# Mutating an antibody Fv against a VOC domain-containing protein

The target, a VOC domain-containing protein from Actinomycetes (possibly one domain of it): MNRLGAVVVEARDPRALARFYANLLDLPITSAEDDWVDVGHTGATRLSFQLAPEHQPPAWPDPASPMQFHLDIDVDDIDAAEATALELGATRLPWPPEWDDPAPESGERTDGFRVYADPAGHPFCLCRA

The starting antibody Fv: VH: EVQLVQSGAEVKKPGASVKVSCKASGYDFAFDVMHWVRQAPGQGLEWMGRILPSNGVTNYAQKFQGRVTMTRDTSISTAYMELSRLRSDDTAVYYCARLRMDYWGQGTLVTVSS VL: QSVLTQPPSVSEAPRQRVTISCSGSSSKLRTALFHWYQQLPGKAPKLLIYYNKHRPAGVSDRFSGSKSGTSASLAISGLQSEDEADYYCAALYLSTLVYVFGGGTKLTVL

Folding the sequences together gives this model.
């Protein structure tokens, strides 16, 4: 049986980025080397961070610099998760309103997700569970 | 065990500046937000600002904008708060507090008197 | 000052329940997140509730928090004499990452 072992994120400072996600996800750092850090429980898919000294993040929402891959993080309380992410150094990113479906029945825009840059600049989403 | 140990009490004259230090141990100092909060004698808590030590980014309460500077030295796991142009109503205990203000330093009494 | 209003004092008998309110007039409080702190005399504050309703590890489930609109509440059940303290709410404004404390509430256990 083949299994997904890890999702690997490149960073100029893998220890710094790993700490951000470990705090955001409330998961342990289980291995830490100068060039590689693992976050997550043994036996589950890991979130891993690989040294990339020349890493350049996407320029979201610029269409010429798309995010390619990003993390979707399901959260029970999106406002609390956003506060945690922002306090840990994330930045809220726009989702251009012209990309949404027409406004919902209530006349206000609702979001099931919000977009952020992590401290290394990778776009990621917090998604309502 | 998380500890935040602050510098000792200070007495200052009006118009001077004070710089309070907060040395952290027991956690990864660079990546948890540090807050500064003060409490005048017999009064309530007053949030002054915060710093993220890894990148030095700060957010200050409007009341202190222009008078407060928060800095850090990650090599010695120490945060600093400097308050300038002191007035008598700046007499207070000044606290550092980590993250969601879940761990607090012991407090530093700053007395401003002529 | 940005005003978060708390009652200056509340009192209640042992083993009873008390609620401490925190409210303000700014519409920005609808999306703010509230923390609650206990301060014993001569001590640094202690975090009881963060982000409206979450308890840190080690805080008794006798303490609970809630939010409705621009108002937050701390409830303390099973009151004990050691609960006598000052209690502060704080609001986090997410757009600026700024906190504002309420004026504090002195709790007396009769």
């Amino acid at each position: 049986m083949n299994r997904l072992g890890a999702v690997v994120v490149e960073a100029r400072d893998p220890r710094a980025l790993a700490r951000f996600y470990a705090n955001l996800l409330d998961l342990p750092i289980t291995s830490a080397e100068d060039d590689w850090v693992d976050v997550g429980h043994t036996g589950a898919t890991r979130l891993s961070f690989q040294l990339a000294p020349e890493h350049q993040p996407p320029a979201w929402p610029d269409p010429a610099s798309p995010m390619q891959f990003h993390l979707d993080i399901d959260v029970d309380d999106i406002d609390a998760a956003e506060a945690t992410a922002l306090e840990l150094g994330a930045t809220r990113l726009p989702w251009p309103p012209e990309w949404d479906d027409p406004a919902p029945e209530s006349g206000e825009r609702t979001d099931g997700f919000r977009v952020y840059a992590d401290p290394a600049g990778h776009p990621f989403c917090l998604c309502r569970a | 065990e998380v500890q935040l140990v602050q510098s000792g009490a200070e007495v200052k004259k009006p118009g001077a500046s004070v710089k309070v230090s907060c040395k952290a141990s027991g956690y990864d100092f660079a990546f948890d937000v540090m807050h500064w909060v003060r409490q005048a004698p017999g009064q309530g808590l007053e949030w002054m600002g915060r710093i993220l030590p890894s990148n030095g980014v700060t957010n200050y309460a409007q009341k202190f904008q222009g008078r407060v500077t928060m800095t850090r030295d990650t090599s010695i796991s120490t945060a600093y708060m400097e308050l300038s142009r002191l007035r008598s109503d700046d007499t207070a205990v000044y606290y550092c507090a980590r993250l969601r203000m879940d761990y607090w330093g012991q407090g530093t009494l700053v007395t401003v008197s002529s | 000052q940005s005003v978060l209003t708390q009652p200056p004092s509340v009192s209640e008998a042992p083993r009873q329940r008390v609620t401490i309110s925190c409210s303000g007039s700014s519409s920005k409080l609808r999306t703010a997140l509230f923390h609650w702190y206990q301060q014993l005399p001569g001590k640094a504050p202690k975090l009881l509730i963060y982000y409206n309703k979450h308890r840190p590890a080690g805080v008794s489930d006798r303490f609970s928090g809630s939010k409705s609109g621009t108002s937050a509440s701390l409830a303390i059940s099973g009151l004990q004499s050691e609960d006598e303290a000052d209690y502060y709410c704080a609001a986090l404004y997410l757009s600026t990452l700024v906190y504002v404390f309420g004026g504090g509430t002195k709790l007396t256990v009769l």

The site is mostly helical, spanning target Arg15, Ala16, Arg19 and Asn23 and much of the stretch from Asp79 to Leu88, with Asp77, Gly89 and Pro119 in loops. Antibody residues are marked HC (heavy chain) or LC (light chain) and numbered sequentially along each chain; unmarked residues belong to the target. Every structure and binding outcome here is a prediction, with no measured affinity behind it. Each mutant is compared with the baseline, the best design so far.

## 1. HC Ser54Phe

HC Ser54, in CDR-H2, has no steady contact with the target. Is binding predicted to be tighter or looser after HC Ser54Phe?

Tighter. The ring grazes target Ala16, Leu88 and Pro119, and LC Leu92 now packs against Glu87. Phenylalanine probably reaches a nonpolar patch that serine cannot. This mutant becomes the baseline.

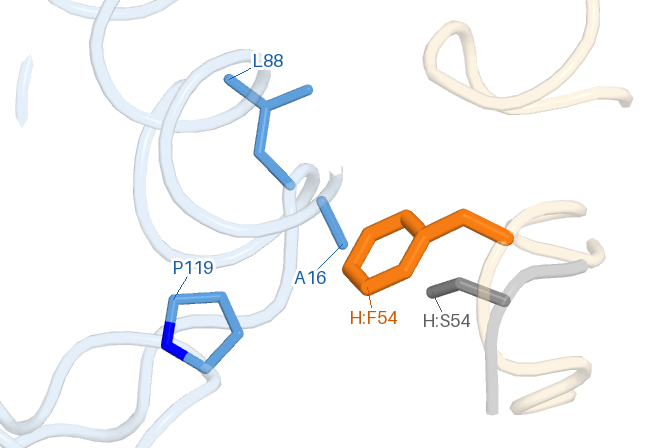
HC Ser54Phe beside target Ala16, Leu88 and Pro119, with the old side chain gray, the new one orange and target residues blue. Throughout, dashed lines are the polar contacts of just the one model drawn; only those that persist from model to model count as bonds in the text.

## 2. LC Tyr99His

LC Tyr99, in CDR-L3, hydrogen-bonds to target Glu87. Would you expect LC Tyr99His to make a better or a worse binder?

A far worse one, by prediction, with no reliable placement on the target. Histidine can donate a hydrogen bond, but it may be too short to reach the carboxylate. The baseline stands.

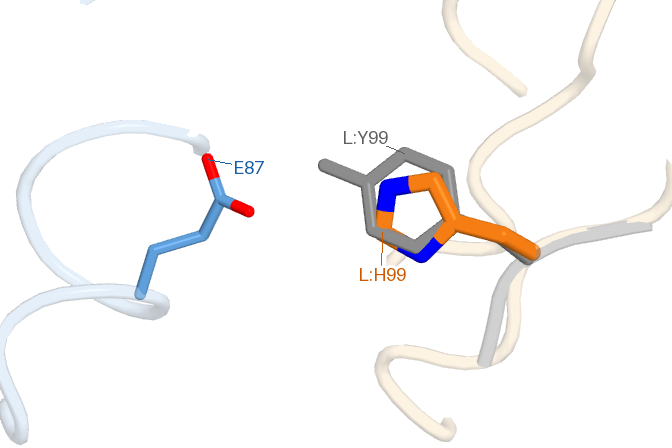
LC Tyr99His with target Glu87.

## 3. HC Ala30Gln

HC Ala30, in CDR-H1, makes no lasting target contact. Suppose you are considering ordering HC Ala30Gln: should it bind better or worse than the baseline?

Neither; predicted binding is about the same. Glutamine finds no steady partner either, which suggests that this position contributes little directly. The mutation is not kept.

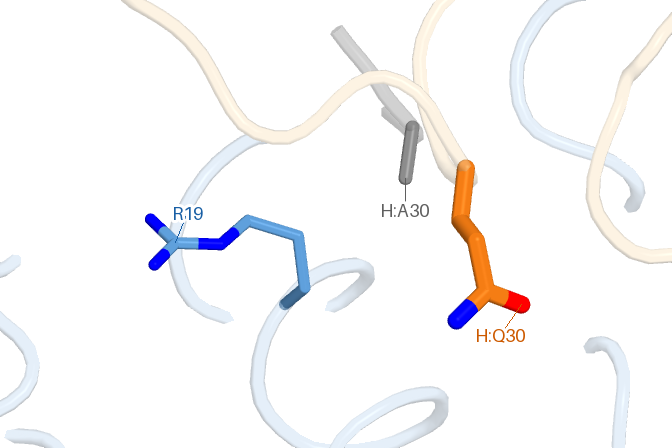
HC Ala30Gln with target Arg19.

## 4. HC Asp28Glu/HC Phe54Tyr/LC Leu92Ala

HC Asp28 brushes target Arg19, HC Phe54 lightly touches Ala16, Leu88 and Pro119, and LC Leu92 rests on Glu87. Is modelled binding tighter or looser after these mutations?

Much looser, and the complex cannot be modelled with confidence. A hydroxyl may suit the nonpolar patch poorly, and alanine offers less packing surface than leucine, but no one mutation can be blamed. All three are dropped.

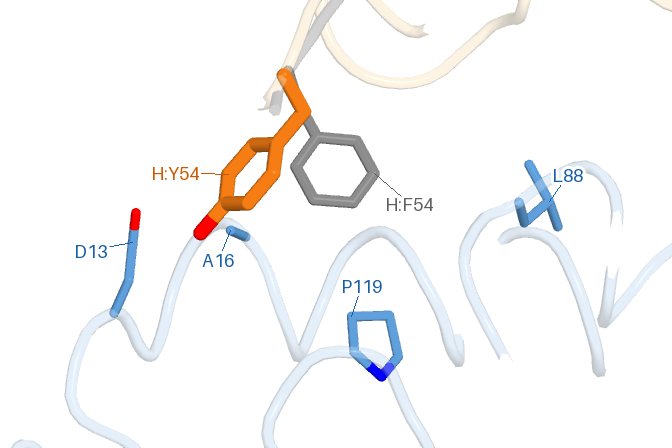
HC Phe54Tyr, laid onto the baseline pose, with target Asp13, Ala16, Leu88 and Pro119.

## 5. LC Leu33Phe

LC Leu33, in CDR-L1, lies against target Asp79. Does LC Leu33Phe turn this into a better or a worse predicted binder?

A worse one, with an uncertain binding position. A rigid ring may fit less well than leucine against this part of the helix. The baseline is unchanged.

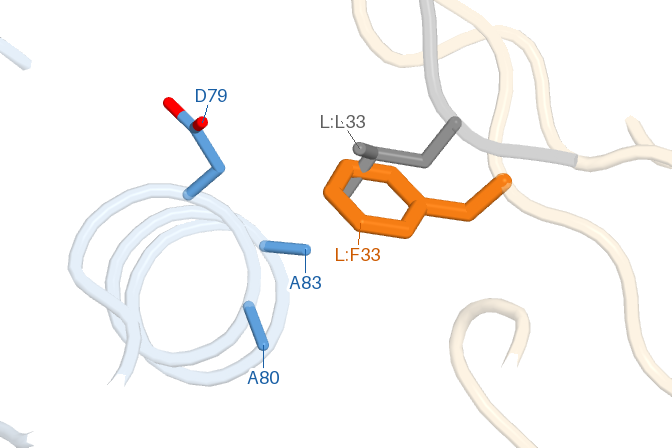
LC Leu33Phe with target Asp79, Ala80 and Ala83.

## 6. HC Ala30Asp/HC Leu99Phe/LC Thr31Lys

HC Ala30, HC Leu99 (CDR-H3) and LC Thr31 (CDR-L1) all lack steady target contacts. If you ordered this mutant, would you expect better or worse binding than the baseline's?

Better; predicted binding improves. HC Phe99 packs against target Thr84, Glu87 and Leu88, while HC Asp30 and LC Lys31 find no regular partners. HC Arg50 also packs on Glu87, and HC Arg100 gains a hydrogen bond to Thr84. The larger ring plausibly fills space against the helix, though its effect is not isolated. All three mutations enter the baseline.

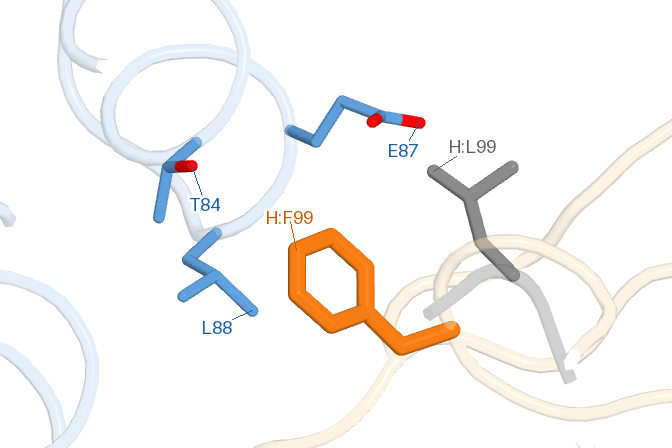
HC Leu99Phe with target Thr84, Glu87 and Leu88.

## 7. HC His35Glu/LC Leu33Tyr/LC Leu97His

HC His35 just reaches target Glu87, LC Leu33 now packs on Asp79 and Ala83, and LC Leu97 sits against Leu86 and Glu87. Tighter or looser predicted binding after these mutations?

Far looser, with no trustworthy model of the complex. The new glutamate could repel Glu87, and both leucines give way to more polar rings, so several causes are possible. The baseline stays.

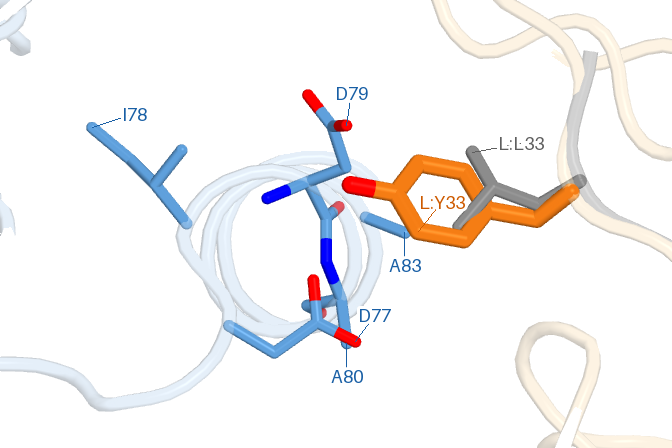
LC Leu33Tyr, superposed on the baseline pose, with target Asp77, Ile78, Asp79, Ala80 and Ala83.

## 8. HC Arg50Asn/LC Leu33Ile/LC His54Arg

HC Arg50, in CDR-H2, packs on target Glu87, forms a salt bridge with it and hydrogen-bonds to its backbone. LC Leu33 contacts Asp79 and Ala83, and LC His54, in CDR-L2, hydrogen-bonds to Asp77. Would you judge this mutant a better or a worse binder?

A much worse binder in the prediction, and its placement is unresolved. Short, neutral asparagine cannot supply the salt bridge, although either LC mutation could also contribute. None is retained.

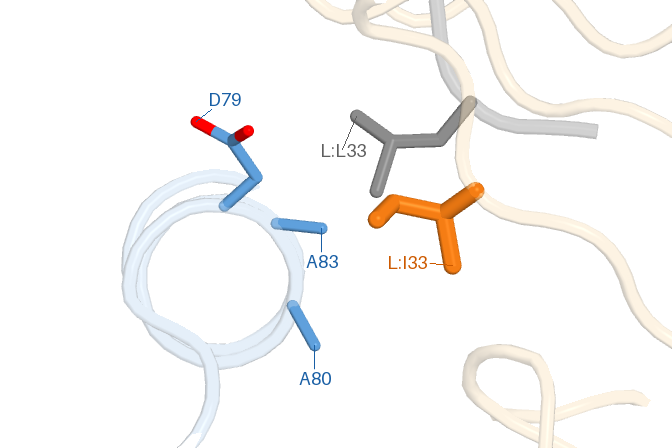
LC Leu33Ile with target Asp79, Ala80 and Ala83.

## 9. HC Phe99Ser/LC Tyr51Phe/LC Tyr99Leu

HC Phe99 covers target Thr84, Glu87 and Leu88. LC Tyr51, in CDR-L2, packs on Ala80, Ala83 and Thr84, and both it and LC Tyr99 hydrogen-bond to Glu87. Before ordering this mutant, should you expect it to bind better or worse?

Worse; predicted binding drops sharply, and no dependable pose emerges. Removing both tyrosine hydroxyls and the HC ring probably strips Glu87 of much of its support, though the effects cannot be separated. The baseline holds.

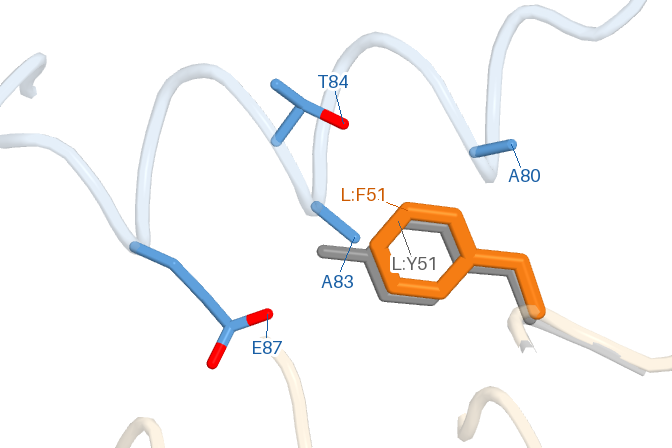
LC Tyr51Phe, overlaid on the baseline pose, with target Ala80, Ala83, Thr84 and Glu87.

## 10. HC Leu52Val

HC Leu52, in CDR-H2, packs against target Leu88. Does the model give tighter or looser binding after HC Leu52Val?

Much looser, and it cannot place the antibody reliably. Valine is also nonpolar, but it is shorter and branches nearer the backbone, so it may fall short of Leu88. The leucine stays.

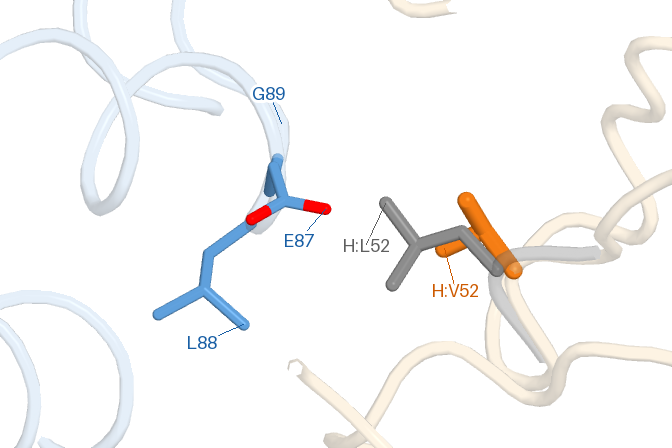
HC Leu52Val, placed on the baseline pose, with target Glu87, Leu88 and Gly89.

## 11. HC Pro53Leu

HC Pro53, in CDR-H2, has no steady target contact. Is HC Pro53Leu predicted to make a better or a worse binder?

A better one. The leucine makes no steady contact either, though HC Asp28 now packs against target Arg19. Contacts at the mutated position do not explain the gain; replacing proline may let the loop settle differently. This mutant becomes the baseline.

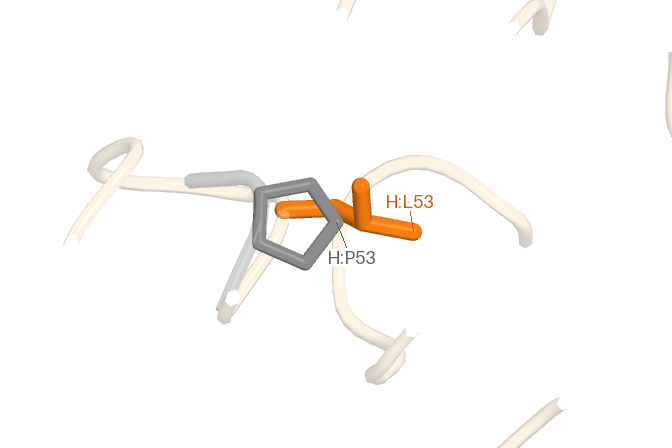
HC Pro53Leu, with no target residue near enough to be drawn.

## 12. HC Arg50Lys/LC His54Arg/LC Tyr99Gly

HC Arg50 and LC Tyr99 both pack on and hydrogen-bond to target Glu87, the arginine adding a salt bridge. LC His54 packs on and hydrogen-bonds to Asp77. You are weighing an order for this mutant: is it likely to bind better or worse than the baseline?

Far worse, according to the prediction, with no convincing bound arrangement. Lysine keeps the charge but lacks arginine's hydrogen-bonding geometry, and glycine removes a side chain altogether. These losses, or the change facing Asp77, could be responsible. The mutant is set aside.

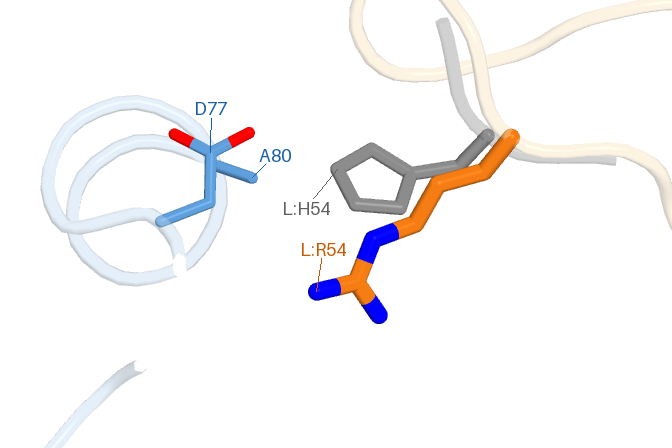
LC His54Arg, laid over the baseline pose, with target Asp77 and Ala80.

## 13. HC Arg100Lys

HC Arg100, in CDR-H3, hydrogen-bonds to target Thr84. Tighter or looser computed binding after HC Arg100Lys?

Far looser. Lysine only skims Thr84. LC Tyr51 gains a hydrogen bond to that residue, but packing is lost between LC Leu33 and Ala83, LC His54 and Asp77, and LC Leu94 and Glu82. Arginine's reach and shape seem to matter beyond its charge, and it is kept.

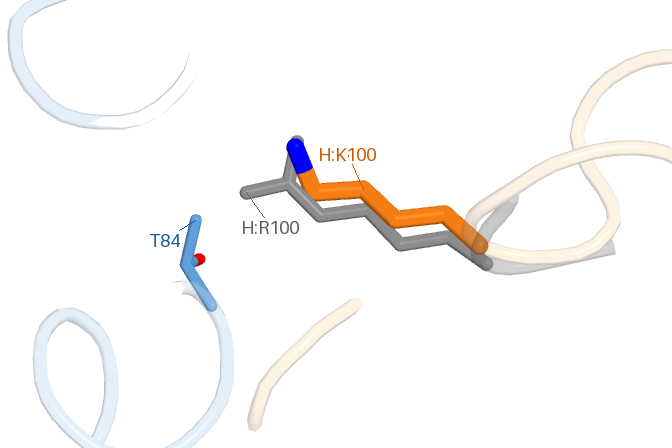
HC Arg100Lys with target Thr84.

## 14. HC Phe99Tyr

HC Phe99 packs against target Thr84, Glu87 and Leu88. Would you assess HC Phe99Tyr as a better or a worse binder?

A worse predicted binder. Tyrosine still packs on Glu87 and Leu88, but trades packing on Thr84 for a hydrogen bond, and LC Leu94 loses its packing against Leu86. The new bond may not repay the cost of accommodating a hydroxyl. Phenylalanine remains.

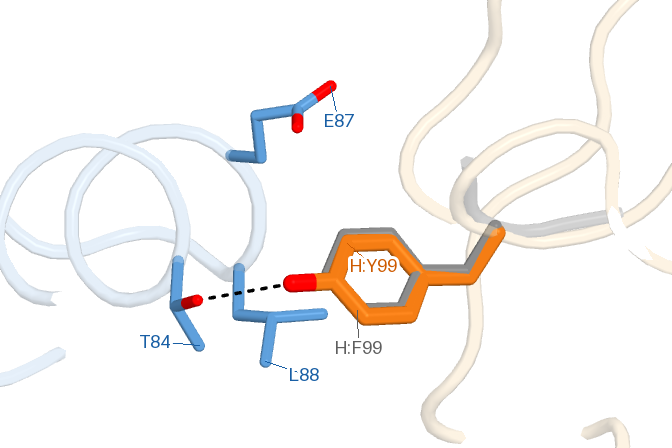
HC Phe99Tyr with target Thr84, Glu87 and Leu88.

## 15. LC Tyr99Arg

LC Tyr99 both packs on and hydrogen-bonds to target Glu87. If you ordered LC Tyr99Arg, should it bind better or worse than the baseline?

Worse; predicted binding drops. Arginine forms a salt bridge with Glu87 but no longer packs against it. HC Asp28 also loses packing on Arg19, LC Leu33 on Ala83, and LC His54 on Asp77. Taken with the histidine result, this suggests that tyrosine's combination of length, ring and hydroxyl matters more than opposite charge. The baseline stands.

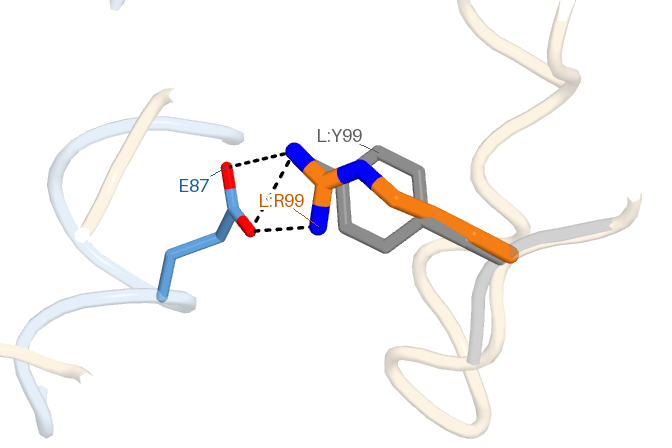
LC Tyr99Arg with target Glu87.

## The final design

The best design is mutant 11, carrying HC Ala30Asp/HC Pro53Leu/HC Ser54Phe/HC Leu99Phe/LC Thr31Lys. It is predicted to bind far better than the starting Fv, with moderate confidence in the modelled interface.

Its sequence: VH: EVQLVQSGAEVKKPGASVKVSCKASGYDFDFDVMHWVRQAPGQGLEWMGRILLFNGVTNYAQKFQGRVTMTRDTSISTAYMELSRLRSDDTAVYYCARFRMDYWGQGTLVTVSS VL: QSVLTQPPSVSEAPRQRVTISCSGSSSKLRKALFHWYQQLPGKAPKLLIYYNKHRPAGVSDRFSGSKSGTSASLAISGLQSEDEADYYCAALYLSTLVYVFGGGTKLTVL

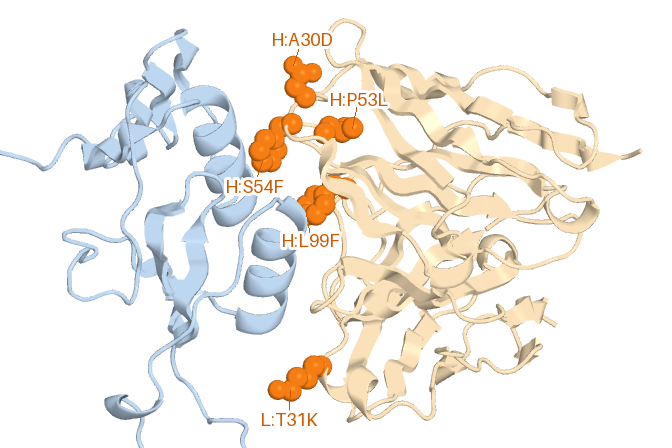
The whole final complex, with the target pale blue, the antibody pale orange and side chains that differ from the start as orange spheres.

## What this target wants

The predictions favor surrounding target Glu87 with both polar partners and packing: HC Arg50 supplies a salt bridge, LC Tyr51 and LC Tyr99 supply hydrogen bonds, and LC Leu92 and LC Leu97 lie against it. Of these positions, only LC 99 is tested alone, and it prefers tyrosine to histidine or arginine.

Nearby, they favor well-fitted nonpolar side chains: HC Phe99 over Thr84 and Leu88, HC Leu52 on Leu88, HC Phe54 toward Pro119, and LC Leu33 on Asp79 and Ala83. Thr84 is better served by arginine than lysine at HC 100, and leucine outdoes proline at HC 53 without steadily touching the target. Toward the edges, the model pairs HC Asp28 and HC Phe31 with Arg19, LC His54 with Asp77, and LC Leu94 with Glu82, Ala83 and Leu86.

The predictions argue against shortening HC Leu52, putting a ring at LC 33, adding a hydroxyl to HC Phe99 or removing partners of Glu87. Even conservative swaps can be costly here, and a new hydrogen bond or salt bridge does not ensure better predicted binding when packing is lost.